The surface that this nanobody covers on its target, an endonuclease domain-containing protein from Bacillota, consists mainly of a β-strand and a neighbouring helix. The strand offers backbone hydrogen bonds, while the helix presents a mixture of aromatic, small and charged side chains.

Target sequence: MDRIHNKENVHLAKELRKNMTKEEKHLWYDYLKPYRQSFGVAFTRQKVLDRYIVDFYCPRAKLVIELDGSQHYTESAEKYDADRTIFLNSLGIEVLRYSNRDIQTRFQDVCNDIHFHVSARIKAL

Starting nanobody: QWQLVESGGGLVQAGGSLRLSCTASGFTVSTAHTGWYRQTAGNEREWVAFIHADGVKVYADSVEGRFTISRDNAKNTVYLQMNSLKPEDTAVYYCAAKKAGPVRRGPFGYWGQGTPVTVSS

Structure prediction before any mutation:
Amino acid sequence: MDRIHNKENVHLAKELRKNMTKEEKHLWYDYLKPYRQSFGVAFTRQKVLDRYIVDFYCPRAKLVIELDGSQHYTESAEKYDADRTIFLNSLGIEVLRYSNRDIQTRFQDVCNDIHFHVSARIKAL
Amino acid sequence: QWQLVESGGGLVQAGGSLRLSCTASGFTVSTAHTGWYRQTAGNEREWVAFIHADGVKVYADSVEGRFTISRDNAKNTVYLQMNSLKPEDTAVYYCAAKKAGPVRRGPFGYWGQGTPVTVSS
């Protein structure tokens, strides 16, 4: 059961990497990919964590980063996101969310915020 | 309504010290991530020091060992103790806050008006 779900999610994750949004490409190529060379801490994009695929994941900080789209405005979408977050938190994983507008208009602030949370998590773990 | 008010800026000679204060209203500082940014004219803001809601402190490389962030929950105030000040520390210093919680949305969204610090040679 879990092995079958992981296989399907691994295939979907590979397809999502091929079809990244402009904001996902911006954050990945301009900050998260080089993060290892700058700080010695690596991110993976479109990471399979059990039954979920997350946009970016830092294993050392147990930190997920997600870019929110407009689909998360409904009450049903909010409940699904809350259930997903509860599951990830139960594994000791924290979730950061940024809007596409944050990426477009506040990119340096986003990068600084990510570094703050990574640094704090590593110190706490 | 979350509000942040900075104080303690001023003119100081190189090697001197200042203590900045940031008093919060509308929320309790122990339930938020708080910290300090600084900005010089014509440049983007740079982070200086943060304190996570759980008390973990993080510093920019340029200030680590010289600056100390702390908070006093009874006064609902965050402090930045700045020692061994250098002319390059000259900036407007802003207090910032971000809601803590199971999902941490967006970069820091609540800002004070800033307090200017000038370090003369």

Residues are numbered sequentially along each chain, not by an antibody scheme. All structures and outcomes here are computational predictions, and none comes from an assay.

In the starting design, the binder's CDR3 loop runs along target strand residues V95 and R97, then reaches the helix near D113. CDR1 and CDR2 gather around target F116, and CDR2 continues toward target A120 and K123. Each candidate is made from the running best, initially this design, and compared with it.

The first candidate combines K57Y and F108L and comes out far behind in the prediction. Originally, binder K57 makes a backbone hydrogen bond to target K123, while binder F108 makes one to target R106 and rests against target F116. The candidate cannot be placed reliably on the target, and neither substitution can be blamed alone.

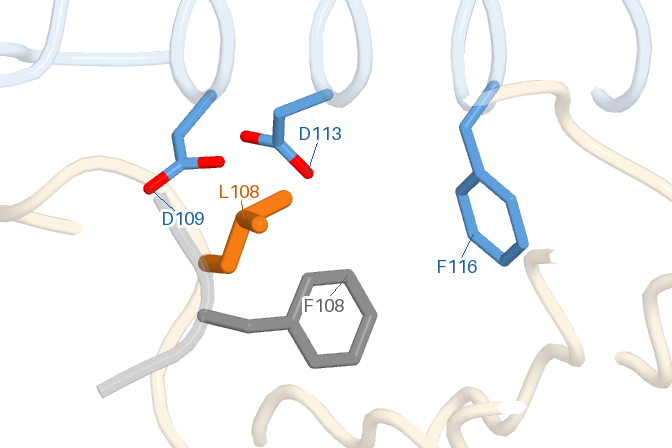
Binder F108L beside target D109, D113 and F116, with the old side chain in gray, the new one in orange and target residues in blue. Here and below, any dashes link polar atoms that lie close in one sampled model; the discussion ignores those that don't recur across predictions.

P107R, in CDR3, also falls far behind. The proline nestles among target Y98, D102, R106, D109, V110 and D113. The acidic neighbours might seem to invite arginine, but no dependable complex is modelled. A long, flexible side chain probably cannot replace a compact ring that both fits the site and restrains the loop.

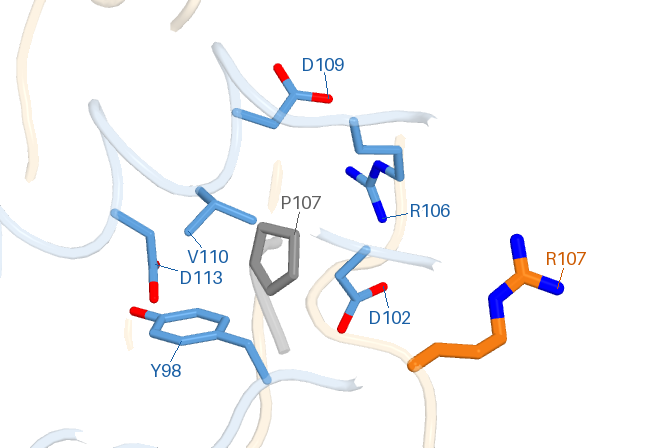
Binder P107R, overlaid on the earlier pose, among target Y98, D102, R106, D109, V110 and D113.

With V56L in CDR2, the prediction puts the candidate far behind. Valine lies against target A120 and K123, whereas the leucine variant has no well-defined binding position. Both side chains are hydrophobic, so shape may matter, but there are no new contacts from which to explain so large an effect.

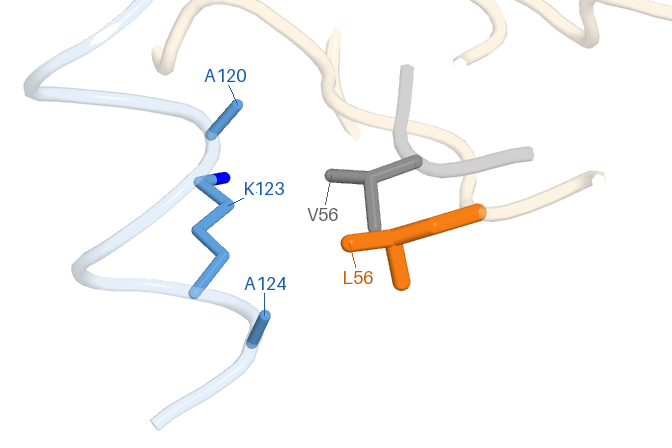
Binder V56L near target A120, K123 and A124.

H52A, also in CDR2, comes out ahead in the prediction. Histidine touches target F116, and alanine keeps that contact with only a methyl group. One reading is that a small nonpolar residue suits this aromatic surface better than a bulkier polar ring. H52A is carried forward in the running best.

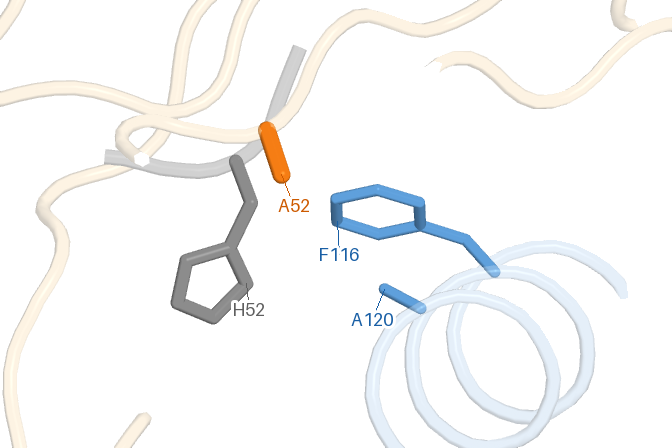
Binder H52A beside target F116 and A120.

The candidate bearing G101N ends up behind. Neither glycine nor asparagine at this CDR3 position touches the target consistently, so contacts do not explain the result. Glycine permits backbone angles that other residues disfavor, and the loop may use that freedom.

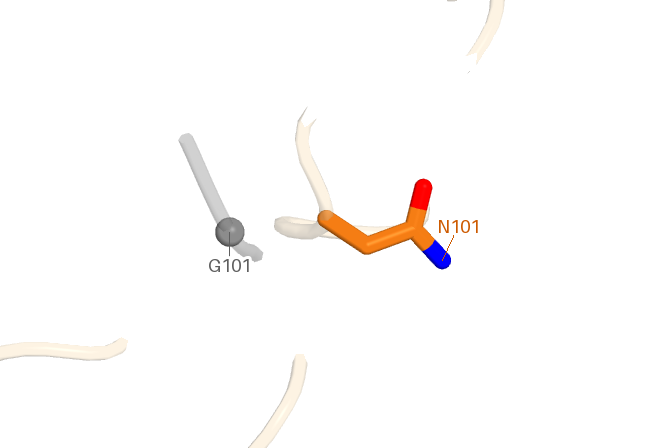
Binder G101N, with no target residue close enough to draw.

Pairing K57Q with F108Q leaves the candidate far behind in the prediction. The original residues supply backbone hydrogen bonds to target K123 and R106, respectively, but no trustworthy arrangement emerges with the glutamines. Losing an aromatic partner for target F116 is a plausible cost, although the change at binder position 57 could contribute too.

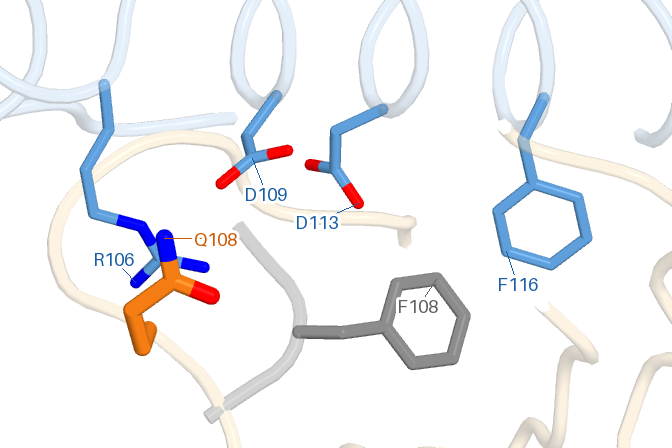
Binder F108Q, overlaid on the earlier pose, with target R106, D109, D113 and F116.

V58L, in CDR2, comes out far behind. In the running best, valine contacts target S119. Leucine reaches target F116 and A120 as well, but the binder's framework residue W47 loses its contact with target H115. The larger side chain may shift the binder along the helix, so that extra local contact is paid for elsewhere.

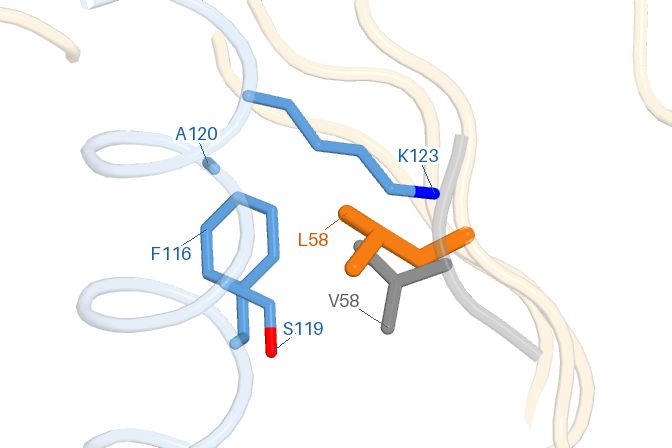
Binder V58L against target F116, S119, A120 and K123.

The prediction places G101L far behind. Like glycine and asparagine, leucine finds no lasting partner on the target. Since a polar and a hydrophobic replacement both lose ground, the likelier cause is the effect of a side chain on the shape of CDR3.

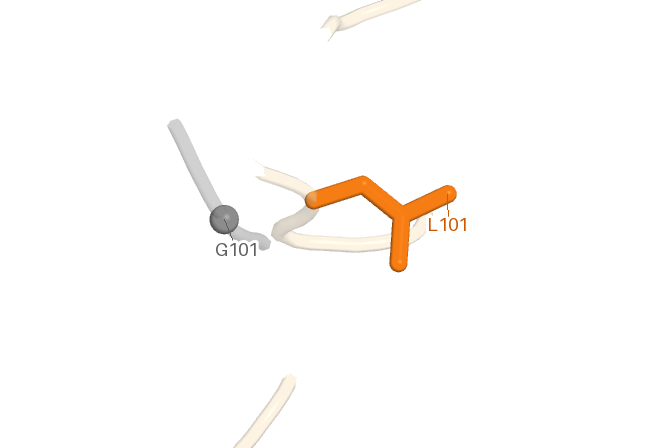
Binder G101L, with no target residue near enough to be shown.

F108Y adds only a hydroxyl group to the binder, and the candidate comes out far behind. Phenylalanine lies against target F116 and makes a backbone hydrogen bond to target R106; with tyrosine, the modelled placement becomes uncertain. This substitution isolates position 108 and suggests that the site has little tolerance for extra length or polarity at the ring's tip.

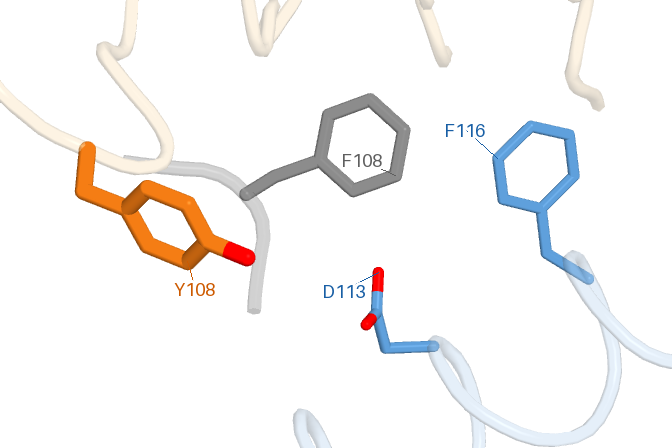
Binder F108Y, overlaid on the earlier pose, near target D113 and F116.

V58I comes out about level with the running best and is not kept. Isoleucine retains valine's contact with target S119 and adds one with target K123. Valine and isoleucine both branch at the β-carbon, whereas leucine branches farther out, which may explain why these two are nearly interchangeable here and leucine is not.

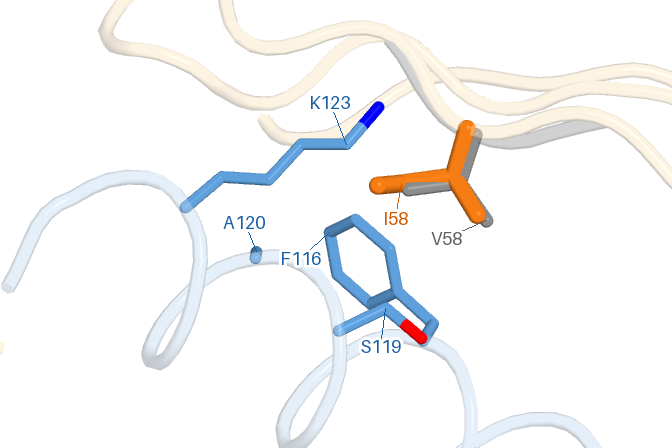
Binder V58I alongside target F116, S119, A120 and K123.

Together, D54S and F108L land far behind in the prediction. Binder D54, in CDR2, only grazes target A124, while binder F108 engages target R106 and F116. The candidate yields no reliable new contacts. The sensitivity seen with F108Y makes F108L the stronger suspect, though this pair cannot establish that.

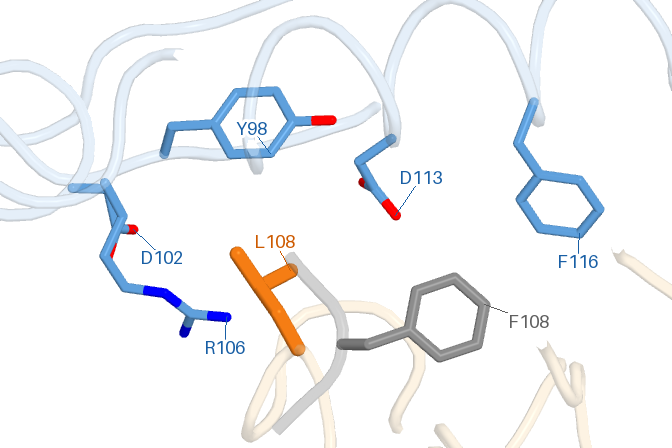
Binder F108L, overlaid on the earlier pose, among target Y98, D102, R106, D113 and F116.

A candidate with H33L and F108L likewise comes out far behind. Binder H33, in CDR1, and F108 both press against target F116, and with both rings replaced the model finds no convincing fit. Hydrophobic character alone appears insufficient around this target residue, although the separate effect of H33L is unknown.

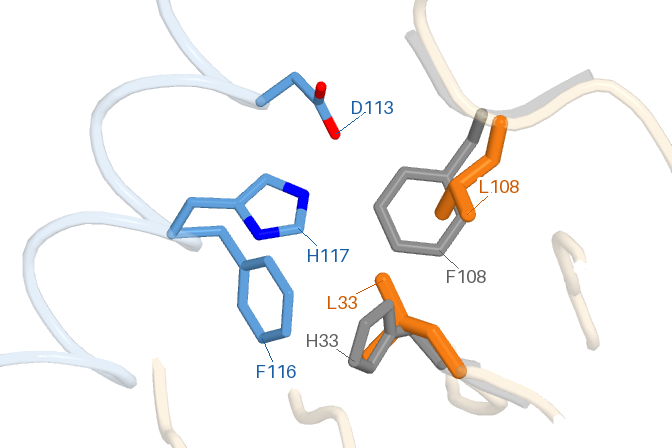
Binder F108L and H33L around target D113, F116 and H117.

Combining V56I and R104T puts the candidate far ahead in the prediction. Isoleucine keeps valine's contacts with target A120 and K123 and extends to A124. In CDR3, threonine gives up arginine's salt bridge with target E94 and its packing against target L96 and H117, yet preserves the backbone hydrogen bonds to target V95 and R97. Binder V103 also gains a contact with target V95.

Threonine favors extended backbone conformations, so it may steady the pairing with the target strand, while isoleucine may cover the helix more fully. Neither substitution is tested alone, so the credit cannot be divided. Both join H52A in the running best.

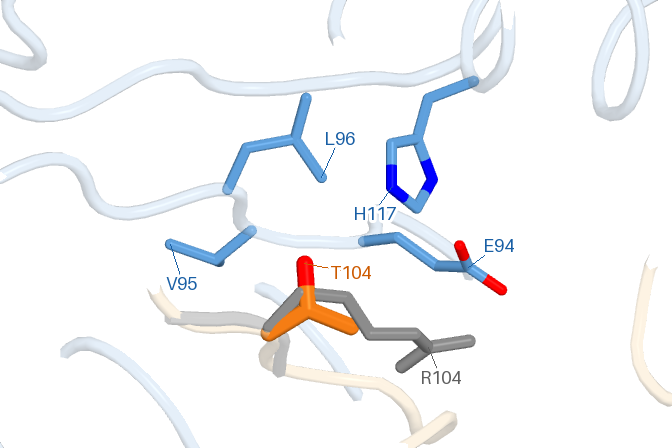
Binder R104T beside target E94, V95, L96 and H117.

P107Y comes out behind this running best. Tyrosine still touches target D102, R106, D109 and D113, but lacks proline's contacts with target Y98 and V110, and binder F108 loses its backbone hydrogen bond to target R106. As with arginine, a larger residue seems unable to reproduce proline's close fit and backbone geometry.

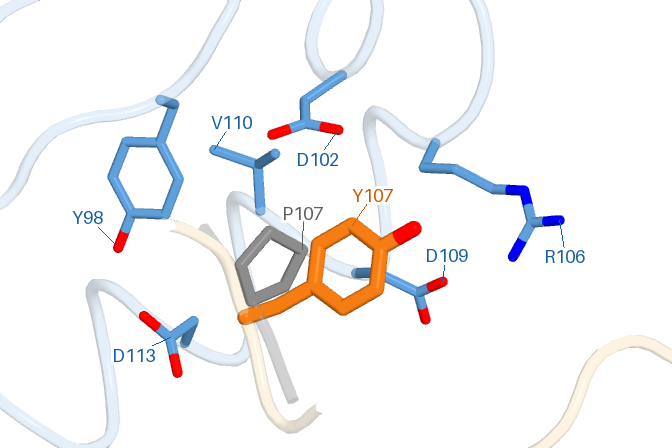
Binder P107Y among target Y98, D102, R106, D109, V110 and D113.

For I56Y, the prediction is roughly a tie, and isoleucine stays. Tyrosine keeps target A120 and K123 as partners and trades A124 for S119. Meanwhile, binder K57 loses its backbone hydrogen bond to target K123, and binder V58 loses touch with target S119. The ring's packing may offset those losses, and its acceptance argues against size alone as the problem with V56L.

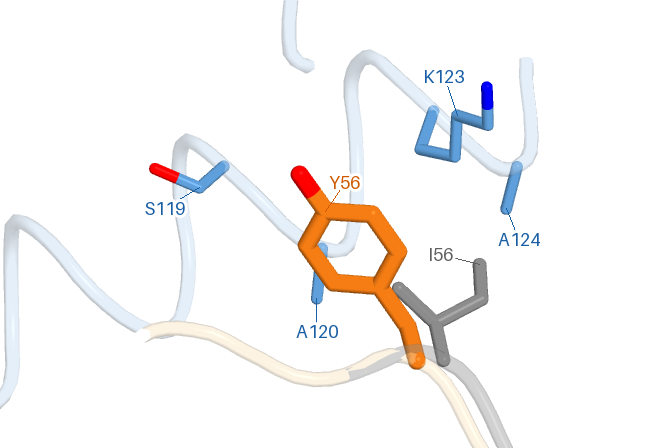
Binder I56Y near target S119, A120, K123 and A124.

K98Y, in CDR3, drops far behind in the prediction. Lysine forms a salt bridge with target D113 and a hydrogen bond to target H117. Tyrosine hydrogen-bonds to both but carries no charge, and binder P107 no longer touches target D113. Neutral hydrogen bonds are apparently a poor exchange for the charge pair, and the ring may also crowd the loop.

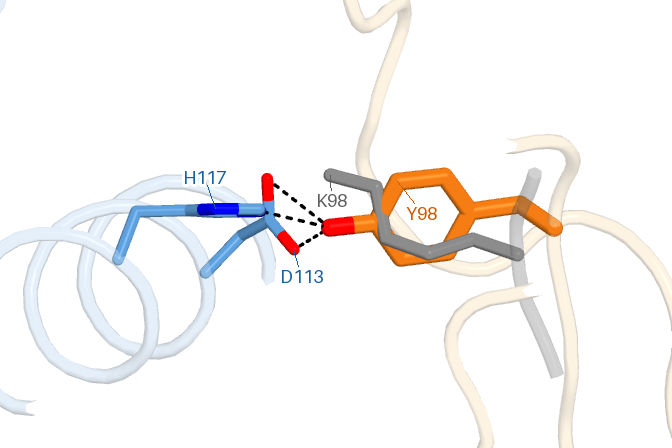
Binder K98Y facing target D113 and H117.

The candidate with T104R and F108Y comes out far behind. In the running best, binder T104 pairs with the backbone of target V95 and R97, and binder F108 meets target R106 and F116. The altered binder has no dependable placement. F108Y was already very costly alone, so this result cannot reveal what restoring arginine does.

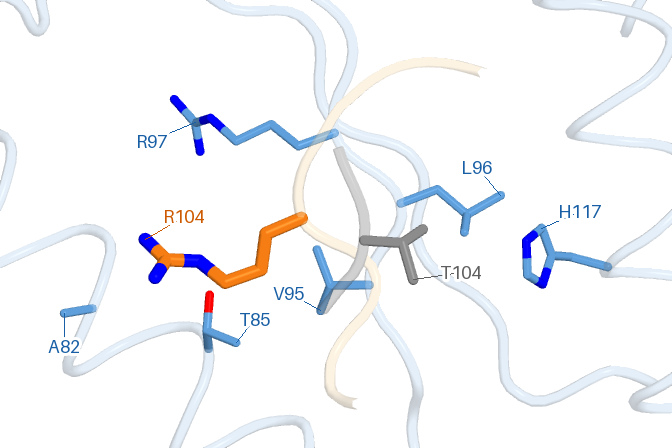
Binder T104R with target A82, T85, V95, L96, R97 and H117.

H33Y is about even with the running best in the prediction and is not carried forward. Histidine rests against target F116, whereas tyrosine rests against target H117. Exchanging one ring contact for another on the same helix seems to bring little net change.

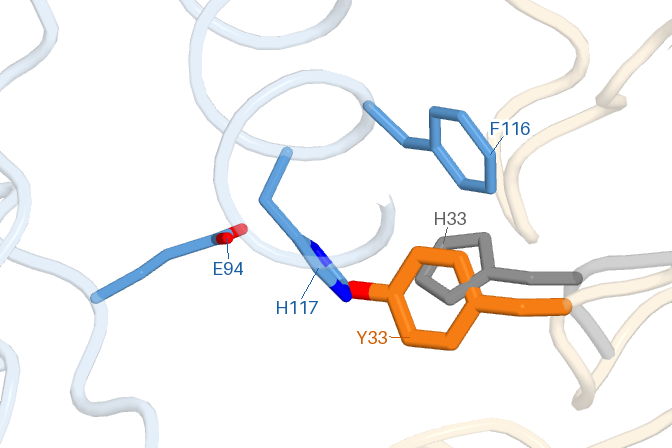
Binder H33Y near target E94, F116 and H117.

The best design overall therefore carries H52A, V56I and R104T, and it comes out far ahead of the start in predicted binding, with a confidently modelled interface.

Final nanobody: QWQLVESGGGLVQAGGSLRLSCTASGFTVSTAHTGWYRQTAGNEREWVAFIAADGIKVYADSVEGRFTISRDNAKNTVYLQMNSLKPEDTAVYYCAAKKAGPVTRGPFGYWGQGTPVTVSS

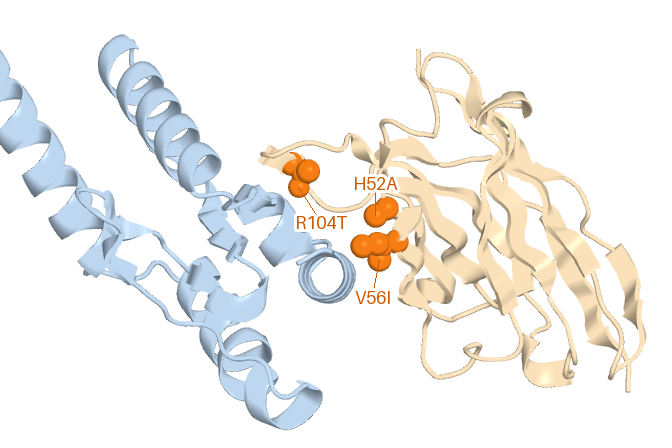
The whole final complex, with the target in pale blue, the binder in pale orange and side chains that differ from the start as orange spheres.

Against this target, the predictions favor a CDR3 that pairs backbone to backbone with the strand, through binder P102, T104 and G106 and target V95 and R97. Threonine serves at binder position 104, at least alongside I56, without a salt bridge to target E94. The loop does best with flexible glycine at 101, compact proline at 107, phenylalanine at 108 against target F116, and positively charged lysine at 98 opposite target D113. Binder R105 also forms a salt bridge with target D68, though no candidate tests its value.

Along the helix, the predictions favor small, nonpolar alanine at binder position 52, which joins binder H33 and F50 around target F116. Binder position 33 accepts histidine or tyrosine, position 56 takes isoleucine or tyrosine against target A120 and K123, and position 58 suits β-branched valine or isoleucine beside target S119. The changes to avoid in the binder are leucine at 56 or 58, a side chain in place of G101, bulky replacements for P107, tyrosine in place of K98, and even the addition of a hydroxyl to F108.